# Mutating a nanobody against ornithine cyclodeaminase

The surface this nanobody covers brings together both ends of the target chain: a loop near the beginning, the last helix with its short tail, and neighbouring strands. The target is ornithine cyclodeaminase from Pentapetalae, possibly one domain of it. All structures and binding outcomes here are computed, not measured.

Target sequence: MASSATNPNPSNHTNSAPISPVFITTESLHSILSHHILIQHFHTSLPTVSSSLHTPIRQIHEISRSSSLLLMPSWSTSPSLPFTGVKLVTYFPQNSSINLPGIHASYVLFSSTTGQTLASTDGTVLTLYRTSCVSGLASNILAREDSQVLVMVGAGALAPHLIKAHLAARPSLRKETMRECDDEAIKRGRVFVDNEAALVEAEELVGAIERGVIDKKDVGFLVDLIKGDNIGRRNPEEITVFKSVGSAVVDILAAQLVYEGYVKSA

Starting nanobody: QVQLVESGGGLVQPGGSLRLSCVASGFTLGNDVMNWFRQAPGKEREFVAGVVIGVGITYYADSVKGRFTVSRDDAKNTVYLQMNSLKPEDTGVYYCKRRDLSTKDKLWGQGTQVTVSS

The predicted pose of the binder on its target:
């Protein structure tokens, strides 16, 4: 994979010419990204960005009684990821009555060095790519030797339509991959999540912890599976459960690939 | 009248160095992405290295990282490619390419030949 940006210009004289932010179209996203490339990027990057990548808790602002604006910022101080970004999301669940999606998103990327706006792009499509790739990566690690994987995908209550539509387009999963996880499956299975926010945001898991079905210290994390610090599935009889709530980490990593692909193109 | 002119190519032994120049005329470098590509005989052009001029972000193909450096001289309206530790695999025609970030217009130079051979 081509390396990301690593150093500033060697000149000590800053040429602060204005730079036009680019809009990277949905068509360009599809031409730059593939599921294979993005999965590999996550596999390589997630273990290595932890010390420099900051992902504060998302902000939620009510637009009206039933609609919201969500801001999901993240930034990195690493020379290999010198970017600041924010995913901007509107949540309008009443849109189902007029046959529109309830969730719409844009992503904006900035330089962490100068603060200049670099690009904006379709945050909805970006989210589809990164969600499917997180799910695919987790499923590959947890299920590749055998039988049943219970995959729970979600960004809490705020992104259900996007996740359901994406999972419905993936017919290779078994029928059990799309069910709500009951207490018996959680109790008998080994539970993994994409990030720590799931311990607060994933209602099924939070309820099970509160009822004592599982101790939160026993919940595993995707990054530890990738690093091999958690072996995941230990035998063919175990049920593994993966719950995803989404993360600004995978948003900015996807945006990095999109921007770098855009600027490198012929 | 808008053009890019590359220079500095030549024949060099393995392990040697060359510095390529790309002089822009008819516009001022500022709101541009400036990339170097190369093309070996019988192969497609491949990305080598580049810079987003306004912000100074540089990036490199894995095959050249650590050996090649992109820089610029704004007074001379020029982008450079410093190539060190050259290998026979670096042989090809090197092209400078500009993308205007406002208009998305693309502009290619005519190329300069680099040959790494004993």
């Amino acid at each position: 994979m081509a390396s990301s940006a690593t150093n500033p210009n060697p000149s000590n004289h800053t040429n602060s010419a204005p730079i036009s932010p680019v809009f990277i179209t949905t068509e360009s996203l599809h031409s730059i990204l593939s599921h294979h490339i993005l999965i590999q990027h996550f596999h390589t990057s997630l273990p290595t960005v932890s010390s420099s990548l900051h992902t504060p808790i998302r902000q939620i602002h009510e637009i009206s009684r039933s609609s919201s604006l969500l801001l999901m910022p993240s930034w990195s101080t690493s020379p290999s990821l010198p970017f600041t970004g924010v995913k901007l999301v509107t949540y309008f669940p009443q849109n189902s009555s007029i046959n529109l999606p309830g969730i719409h998103a844009s992503y904006v990327l900035f330089s962490s060095t100068t603060g200049q706006t670099l690009a904006s792009t379709d945050g909805t499509v970006l989210t589809l790519y990164r969600t499917s790739c997180v799910s695919g990566l987790a499923s590959n690690i947890l299920a590749r030797e055998d039988s049943q994987v219970l995959v729970m995908v979600g960004a809490g209550a705020l992104a259900p339509h996007l996740i359901k539509a994406h999972l419905a387009a993936r017919p290779s999963l078994r029928k059990e991959t799309m069910r709500e996880c009951d207490d018996e499956a959680i109790k008998r299975g080994r539970v993994f999540v994409d990030n720590e926010a799931a311990l607060v945001e994933a209602e099924e898991l939070v309820g099970a912890i509160e009822r004592g079905v599982i101790d939160k210290k026993d919940v595993g994390f995707l990054v530890d599976l990738i690093k091999g610090d958690n072996i995941g599935r230990r035998n063919p009889e175990e049920i593994t459960v993966f719950k995803s709530v989404g993360s600004a980490v995978v948003d900015i990593l996807a945006a990095q690939l999109v921007y770098e692909g855009y600027v490198k193109s012929a | 009248q808008v053009q890019l002119v590359e220079s500095g190519g030549g024949l060099v032994q393995p392990g040697g160095s060359l510095r390529l120049s790309c002089v822009a005329s008819g516009f001022t470098l500022g709101n541009d992405v400036m990339n170097w590509f190369r093309q070996a005989p019988g192969k497609e052009r491949e990305f080598v290295a580049g810079v987003v001029i306004g912000v100074g972000i540089t990036y490199y193909a894995d095959s050249v990282k650590g050996r090649f450096t992109v820089s610029r001289d704004d007074a001379k309206n020029t982008v450079y490619l410093q190539m060190n530790s050259l290998k026979p695999e670096d042989t090809g025609v090197y092209y400078c390419k500009r993308r205007d970030l406002s208009t998305k217009d693309k502009l290619w130079g005519q190329g300069t030949q680099v040959t790494v051979s004993s």

Numbering is sequential along each chain, not by an antibody scheme. Residues are the binder's unless marked as the target's.

## 1. Mutant G54→A

In which direction does G54→A shift affinity? Upward: predicted affinity rises, and this mutant becomes the running best.

In CDR2, G54 only grazes target A17 and Q116. Alanine rests against target I19, the pose shifts, and V55 gains contact with target S111. The added methyl group plausibly suits the hydrophobic isoleucine, and may also steady a loop that glycine leaves flexible.

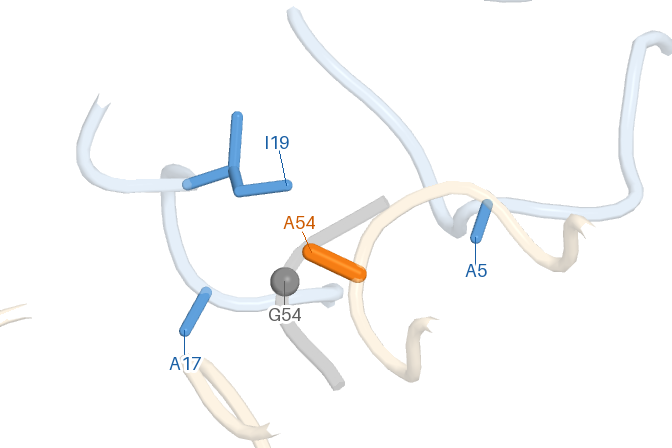
G54→A beside target A5, A17 and I19, with the old side chain gray, the new one orange and target residues blue. Dashes in these pictures mark polar contacts in a single prediction; the text goes by what most predictions agree on, which may be fewer bonds.

## 2. Mutant I53→S

What's the binding verdict on I53→S? Unfavorable: predicted binding is far weaker, so I53 stays.

This CDR2 residue has no consistent contact with the target, yet with serine the binder cannot be placed reliably. The contacts don't explain the loss. Perhaps isoleucine supports the loop that presents its neighbours.

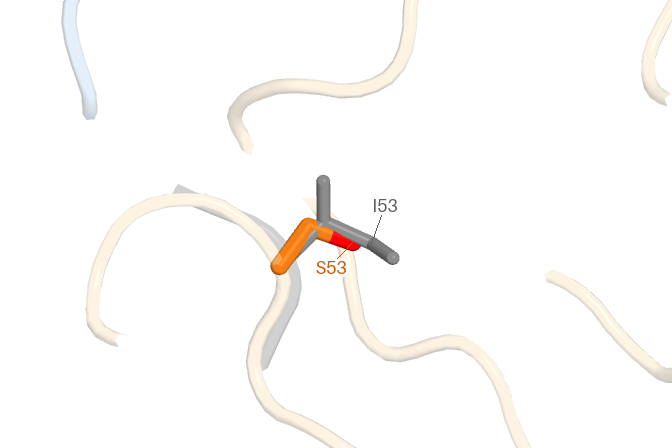
I53→S, with no target residue near enough to draw.

## 3. Mutant K97→I/S102→Y

Does K97→I/S102→Y damage binding? It does: modelled binding suffers badly, and neither mutation is kept.

In CDR3, K97 hydrogen-bonds to the backbone of target S265 and lies against target A266, while S102 only brushes target S20. The mutant has no dependable pose. Isoleucine cannot make lysine's hydrogen bond, and tyrosine may crowd the target loop, so either could be responsible.

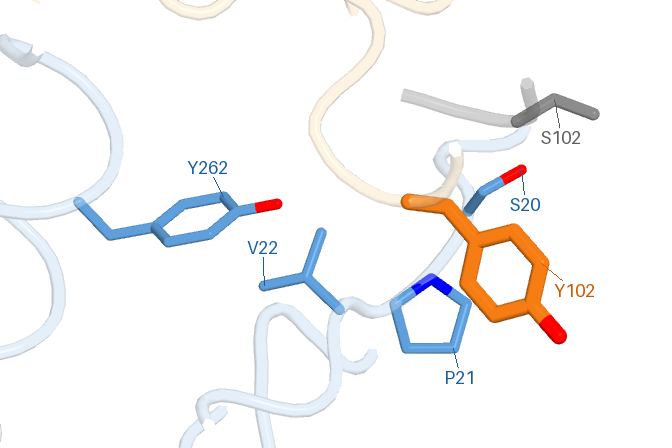
S102→Y, overlaid on the earlier design's pose, near target S20, P21, V22 and Y262.

## 4. Mutant G30→L

Does G30→L make this a weaker binder? Yes, it is predicted to be much weaker, and G30 stays.

G30 in CDR1 makes only glancing contact with target A17. With leucine, no clear binding arrangement emerges. The site may lack room for a large side chain, or the loop may need a backbone shape that glycine adopts more easily.

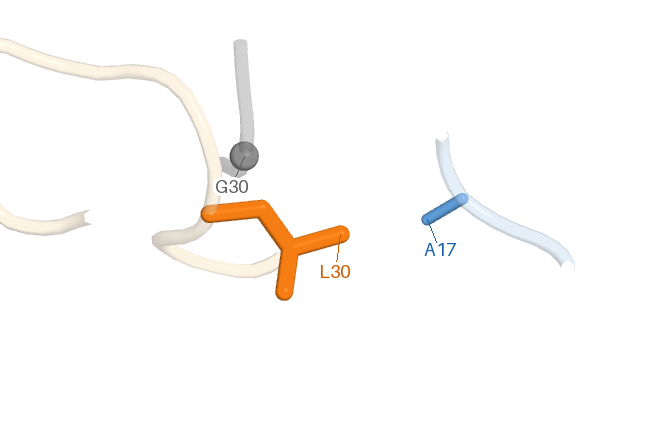
G30→L next to target A17.

## 5. Mutant N31→M/R99→H

How would you describe the impact of N31→M/R99→H? Strongly negative in the prediction, so the running best stands.

N31 in CDR1 sits against target I19 and S20, hydrogen-bonding to that serine's backbone and side chain. R99 in CDR3 hydrogen-bonds to target S265 and the backbone of target Y262. The mutant's placement is uncertain. Methionine lacks asparagine's polar amide and histidine lacks arginine's reach, but this pair alone cannot show which matters.

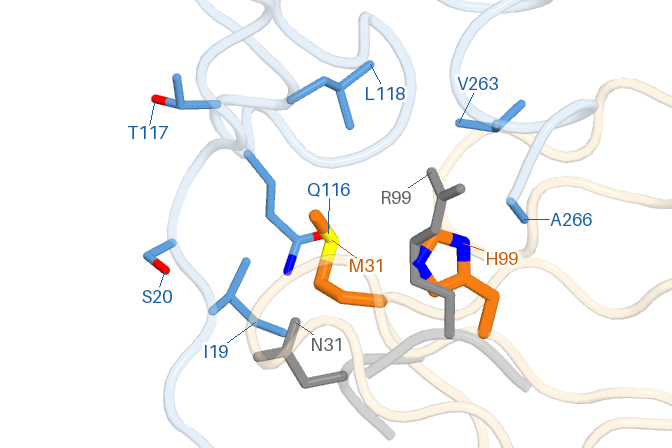
N31→M/R99→H among target residues including I19, S20, L118, V263 and A266.

## 6. Mutant V33→F

How does the V33→F mutant bind compared with the running best? It is expected to bind far more weakly and is dropped.

V33 in CDR1 meets target V263 on the helix. Phenylalanine still touches that valine, but the binder shifts. V55 and L101 both lose target I19, and R99 loses its hydrogen bond to the backbone of target Y262. The larger ring appears to keep its own contact at the expense of the surrounding fit.

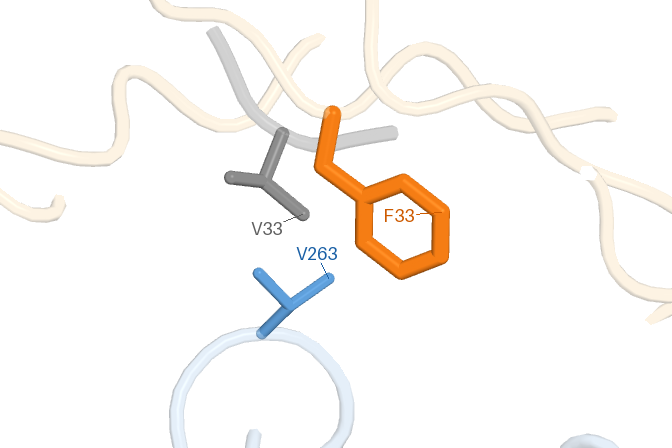
V33→F beside target V263.

## 7. Mutant V33→K/K97→V

Which way does V33→K/K97→V move affinity? Downward: computed affinity drops steeply, and both mutations are discarded.

V33 contacts target V263, and K97 holds the tail at target S265 and A266. The mutant yields no trustworthy pose. A charge beside the target's valine could be costly, as could losing lysine's hydrogen bond. Both mutants that put a hydrophobic residue at position 97 fare badly, but neither isolates that change.

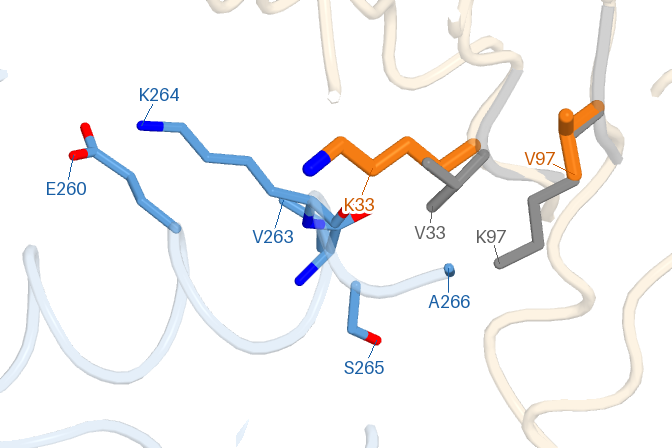
V33→K/K97→V, overlaid on the earlier design's pose, with target E260 and V263 through A266.

## 8. Mutant N31→D

What's the verdict on N31→D? Favorable: predicted binding is stronger, and this is the new running best.

D31 keeps asparagine's contacts with target I19 and S20, including the hydrogen bonds to the serine. Elsewhere, Y59 gains contact with target E260, and K106 no longer nestles against target A266. Aspartate has nearly the same shape as asparagine, and its charged carboxylate may accept those hydrogen bonds more strongly.

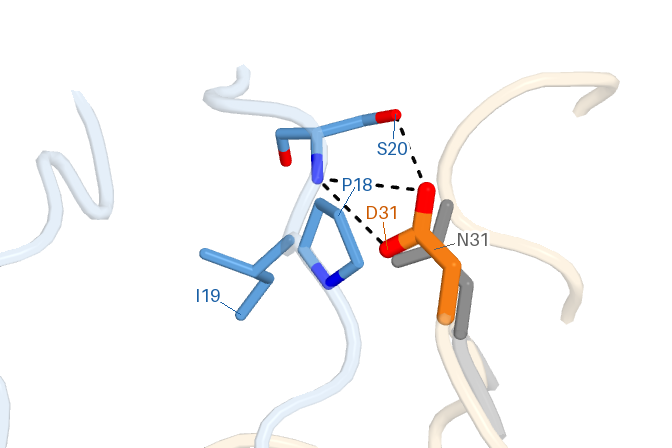
N31→D alongside target P18, I19 and S20.

## 9. Mutant V52→F

Is binding damaged by V52→F? It is: predicted binding suffers severely, so V52 remains.

In the running best, this CDR2 valine leans on target Y259 in the helix. Phenylalanine leaves the binder without a well-defined position. Although aromatic rings can pair favorably, there is probably too little space for one here.

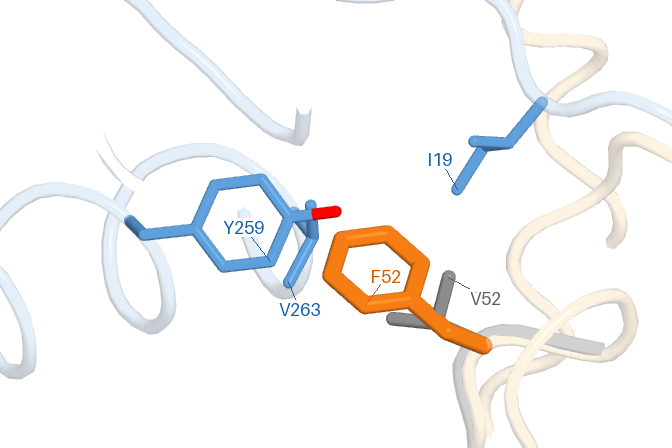
V52→F, overlaid on the earlier design's pose, near target I19, Y259 and V263.

## 10. Mutant L101→W

Does L101→W make the nanobody a weaker binder? Yes, far weaker as modelled, and L101 is retained.

L101 reaches from CDR3 to target I19, a natural pairing of aliphatic side chains. With tryptophan, no reliable complex is predicted. Several binder residues gather around that isoleucine, so the bulky indole may not fit among them.

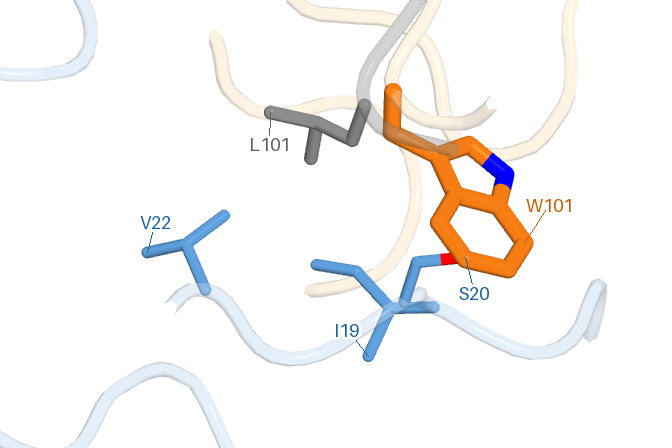
L101→W, overlaid on the earlier design's pose, beside target I19, S20 and V22.

## 11. Mutant R99→H

What impact does R99→H have on binding? Negligible, by the prediction, and the running best keeps R99.

Arginine lies against target Y262 and hydrogen-bonds to its backbone and side chain, as well as to target S265. Histidine loses those bonds but still touches the tyrosine. Meanwhile W108 gains contact with target A266, and D74 loses target N15.

The hydrogen bonds seem dispensable, or else compensated. This points to N31→M, or the combination, as the problem in mutant 5, although the background now differs at position 31.

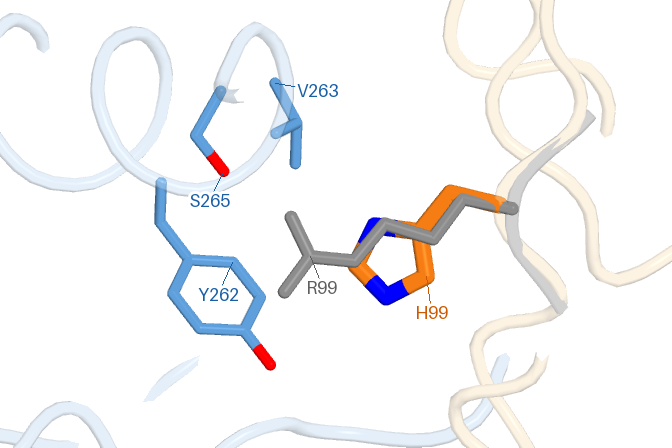
R99→H with target Y262, V263 and S265.

## 12. Mutant N35→Q

How does N35→Q compare with the running best? It is predicted to bind much more weakly, so N35 stays.

N35 in CDR1 hydrogen-bonds to the backbone of target V263. With glutamine, the binder has no convincing placement. The amide is the same but sits one carbon farther out, suggesting that this site demands a particular length as well as polarity.

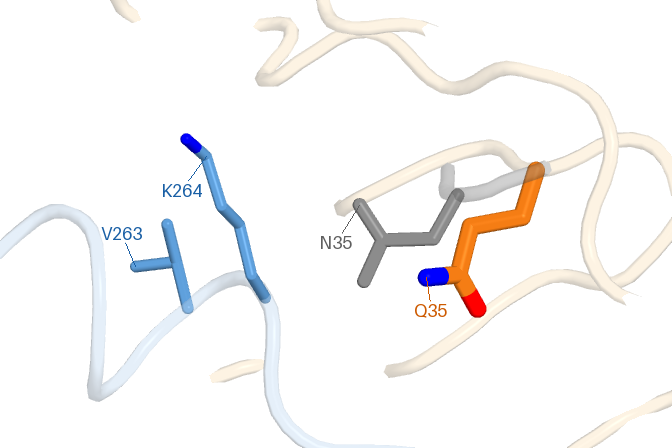
N35→Q near target V263 and K264.

## 13. Mutant L29→F/Y59→L

In which direction does L29→F/Y59→L shift affinity? Upward: computed affinity rises, and both mutations join the running best.

Position 29 in CDR1 has no persistent target contact before or after. In CDR2, L59 covers the same helix residues as tyrosine: target E260, V263 and K264. K106 and W108 settle against target A266, while V55 loses target S111 and D74 loses target N15.

Leucine may fit the helix more neatly, or phenylalanine may brace CDR1 from within. Neither mutation can be credited separately.

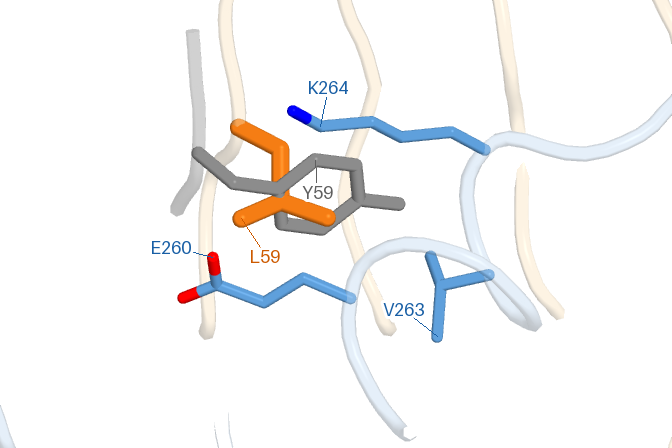
Y59→L against target E260, V263 and K264.

## 14. Mutant K106→L

What's the binding verdict on K106→L? Indifferent: no real change is predicted, and K106 stays.

This CDR3 lysine touches target A266 and hydrogen-bonds to its backbone. Leucine makes no lasting target contact, and R99 also loses its bond to the backbone of target Y262. These interactions apparently add little, perhaps because other binder residues already hold the tail.

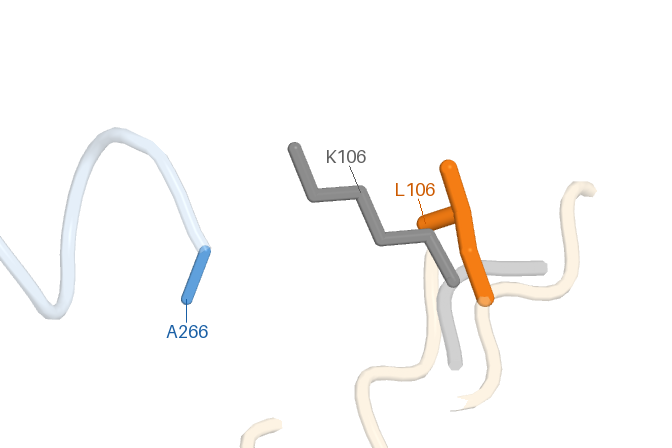
K106→L near target A266.

## 15. Mutant T58→I

Does T58→I damage binding? It doesn't: modelled binding holds about steady, and the running best is unchanged.

Neither threonine nor isoleucine at this CDR2 position engages the target consistently, which fits a side chain with little role at the interface.

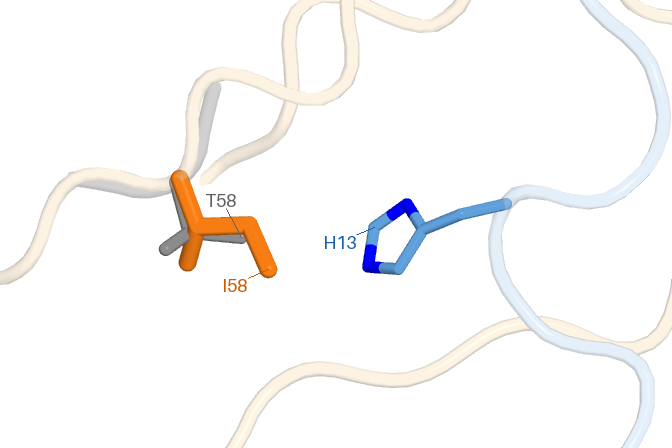
T58→I with target H13.

## What the target wants from a binder

The best design overall is mutant 13, which carries L29→F/N31→D/G54→A/Y59→L. It is predicted to bind far better than the starting nanobody, and its interface is modelled with confidence.

Final nanobody: QVQLVESGGGLVQPGGSLRLSCVASGFTFGDDVMNWFRQAPGKEREFVAGVVIAVGITLYADSVKGRFTVSRDDAKNTVYLQMNSLKPEDTGVYYCKRRDLSTKDKLWGQGTQVTVSS

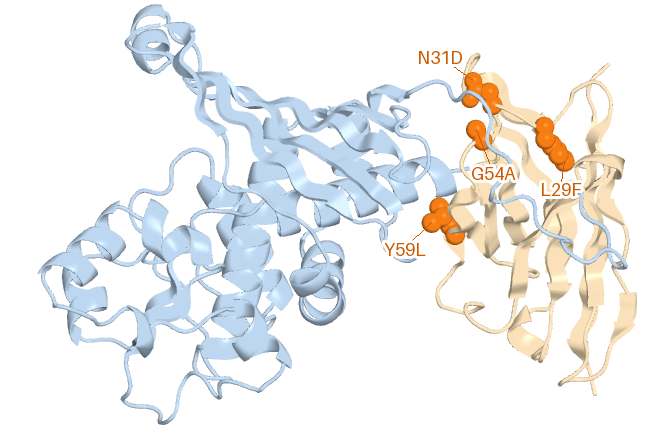
The whole final complex, with the target pale blue, the binder pale orange and side chains that differ from the start as orange spheres.

At the target's loop, the predictions favor a short hydrogen-bond acceptor, D31, facing target S20, and aliphatic side chains, A54, V55 and L101, around target I19. In the final design, A54 also makes a backbone-to-backbone hydrogen bond with target A17.

At the helix, they favor compact valines at positions 33 and 52 against target V263, with N35 bonding to its backbone. Leucine suits position 59, at least alongside F29. At the tail, K97 bonds to the backbone of target S265 and looks worth keeping, while framework F37 and W108 flank target A266. Positions 58, 99 and 106 tolerate the single mutations tried.

The predictions argue against large side chains at positions 30, 33, 52 and 101, a longer amide at 35, and serine at 53. Overall, they favor modest changes that preserve the binder's fit to the loop and the helix at once.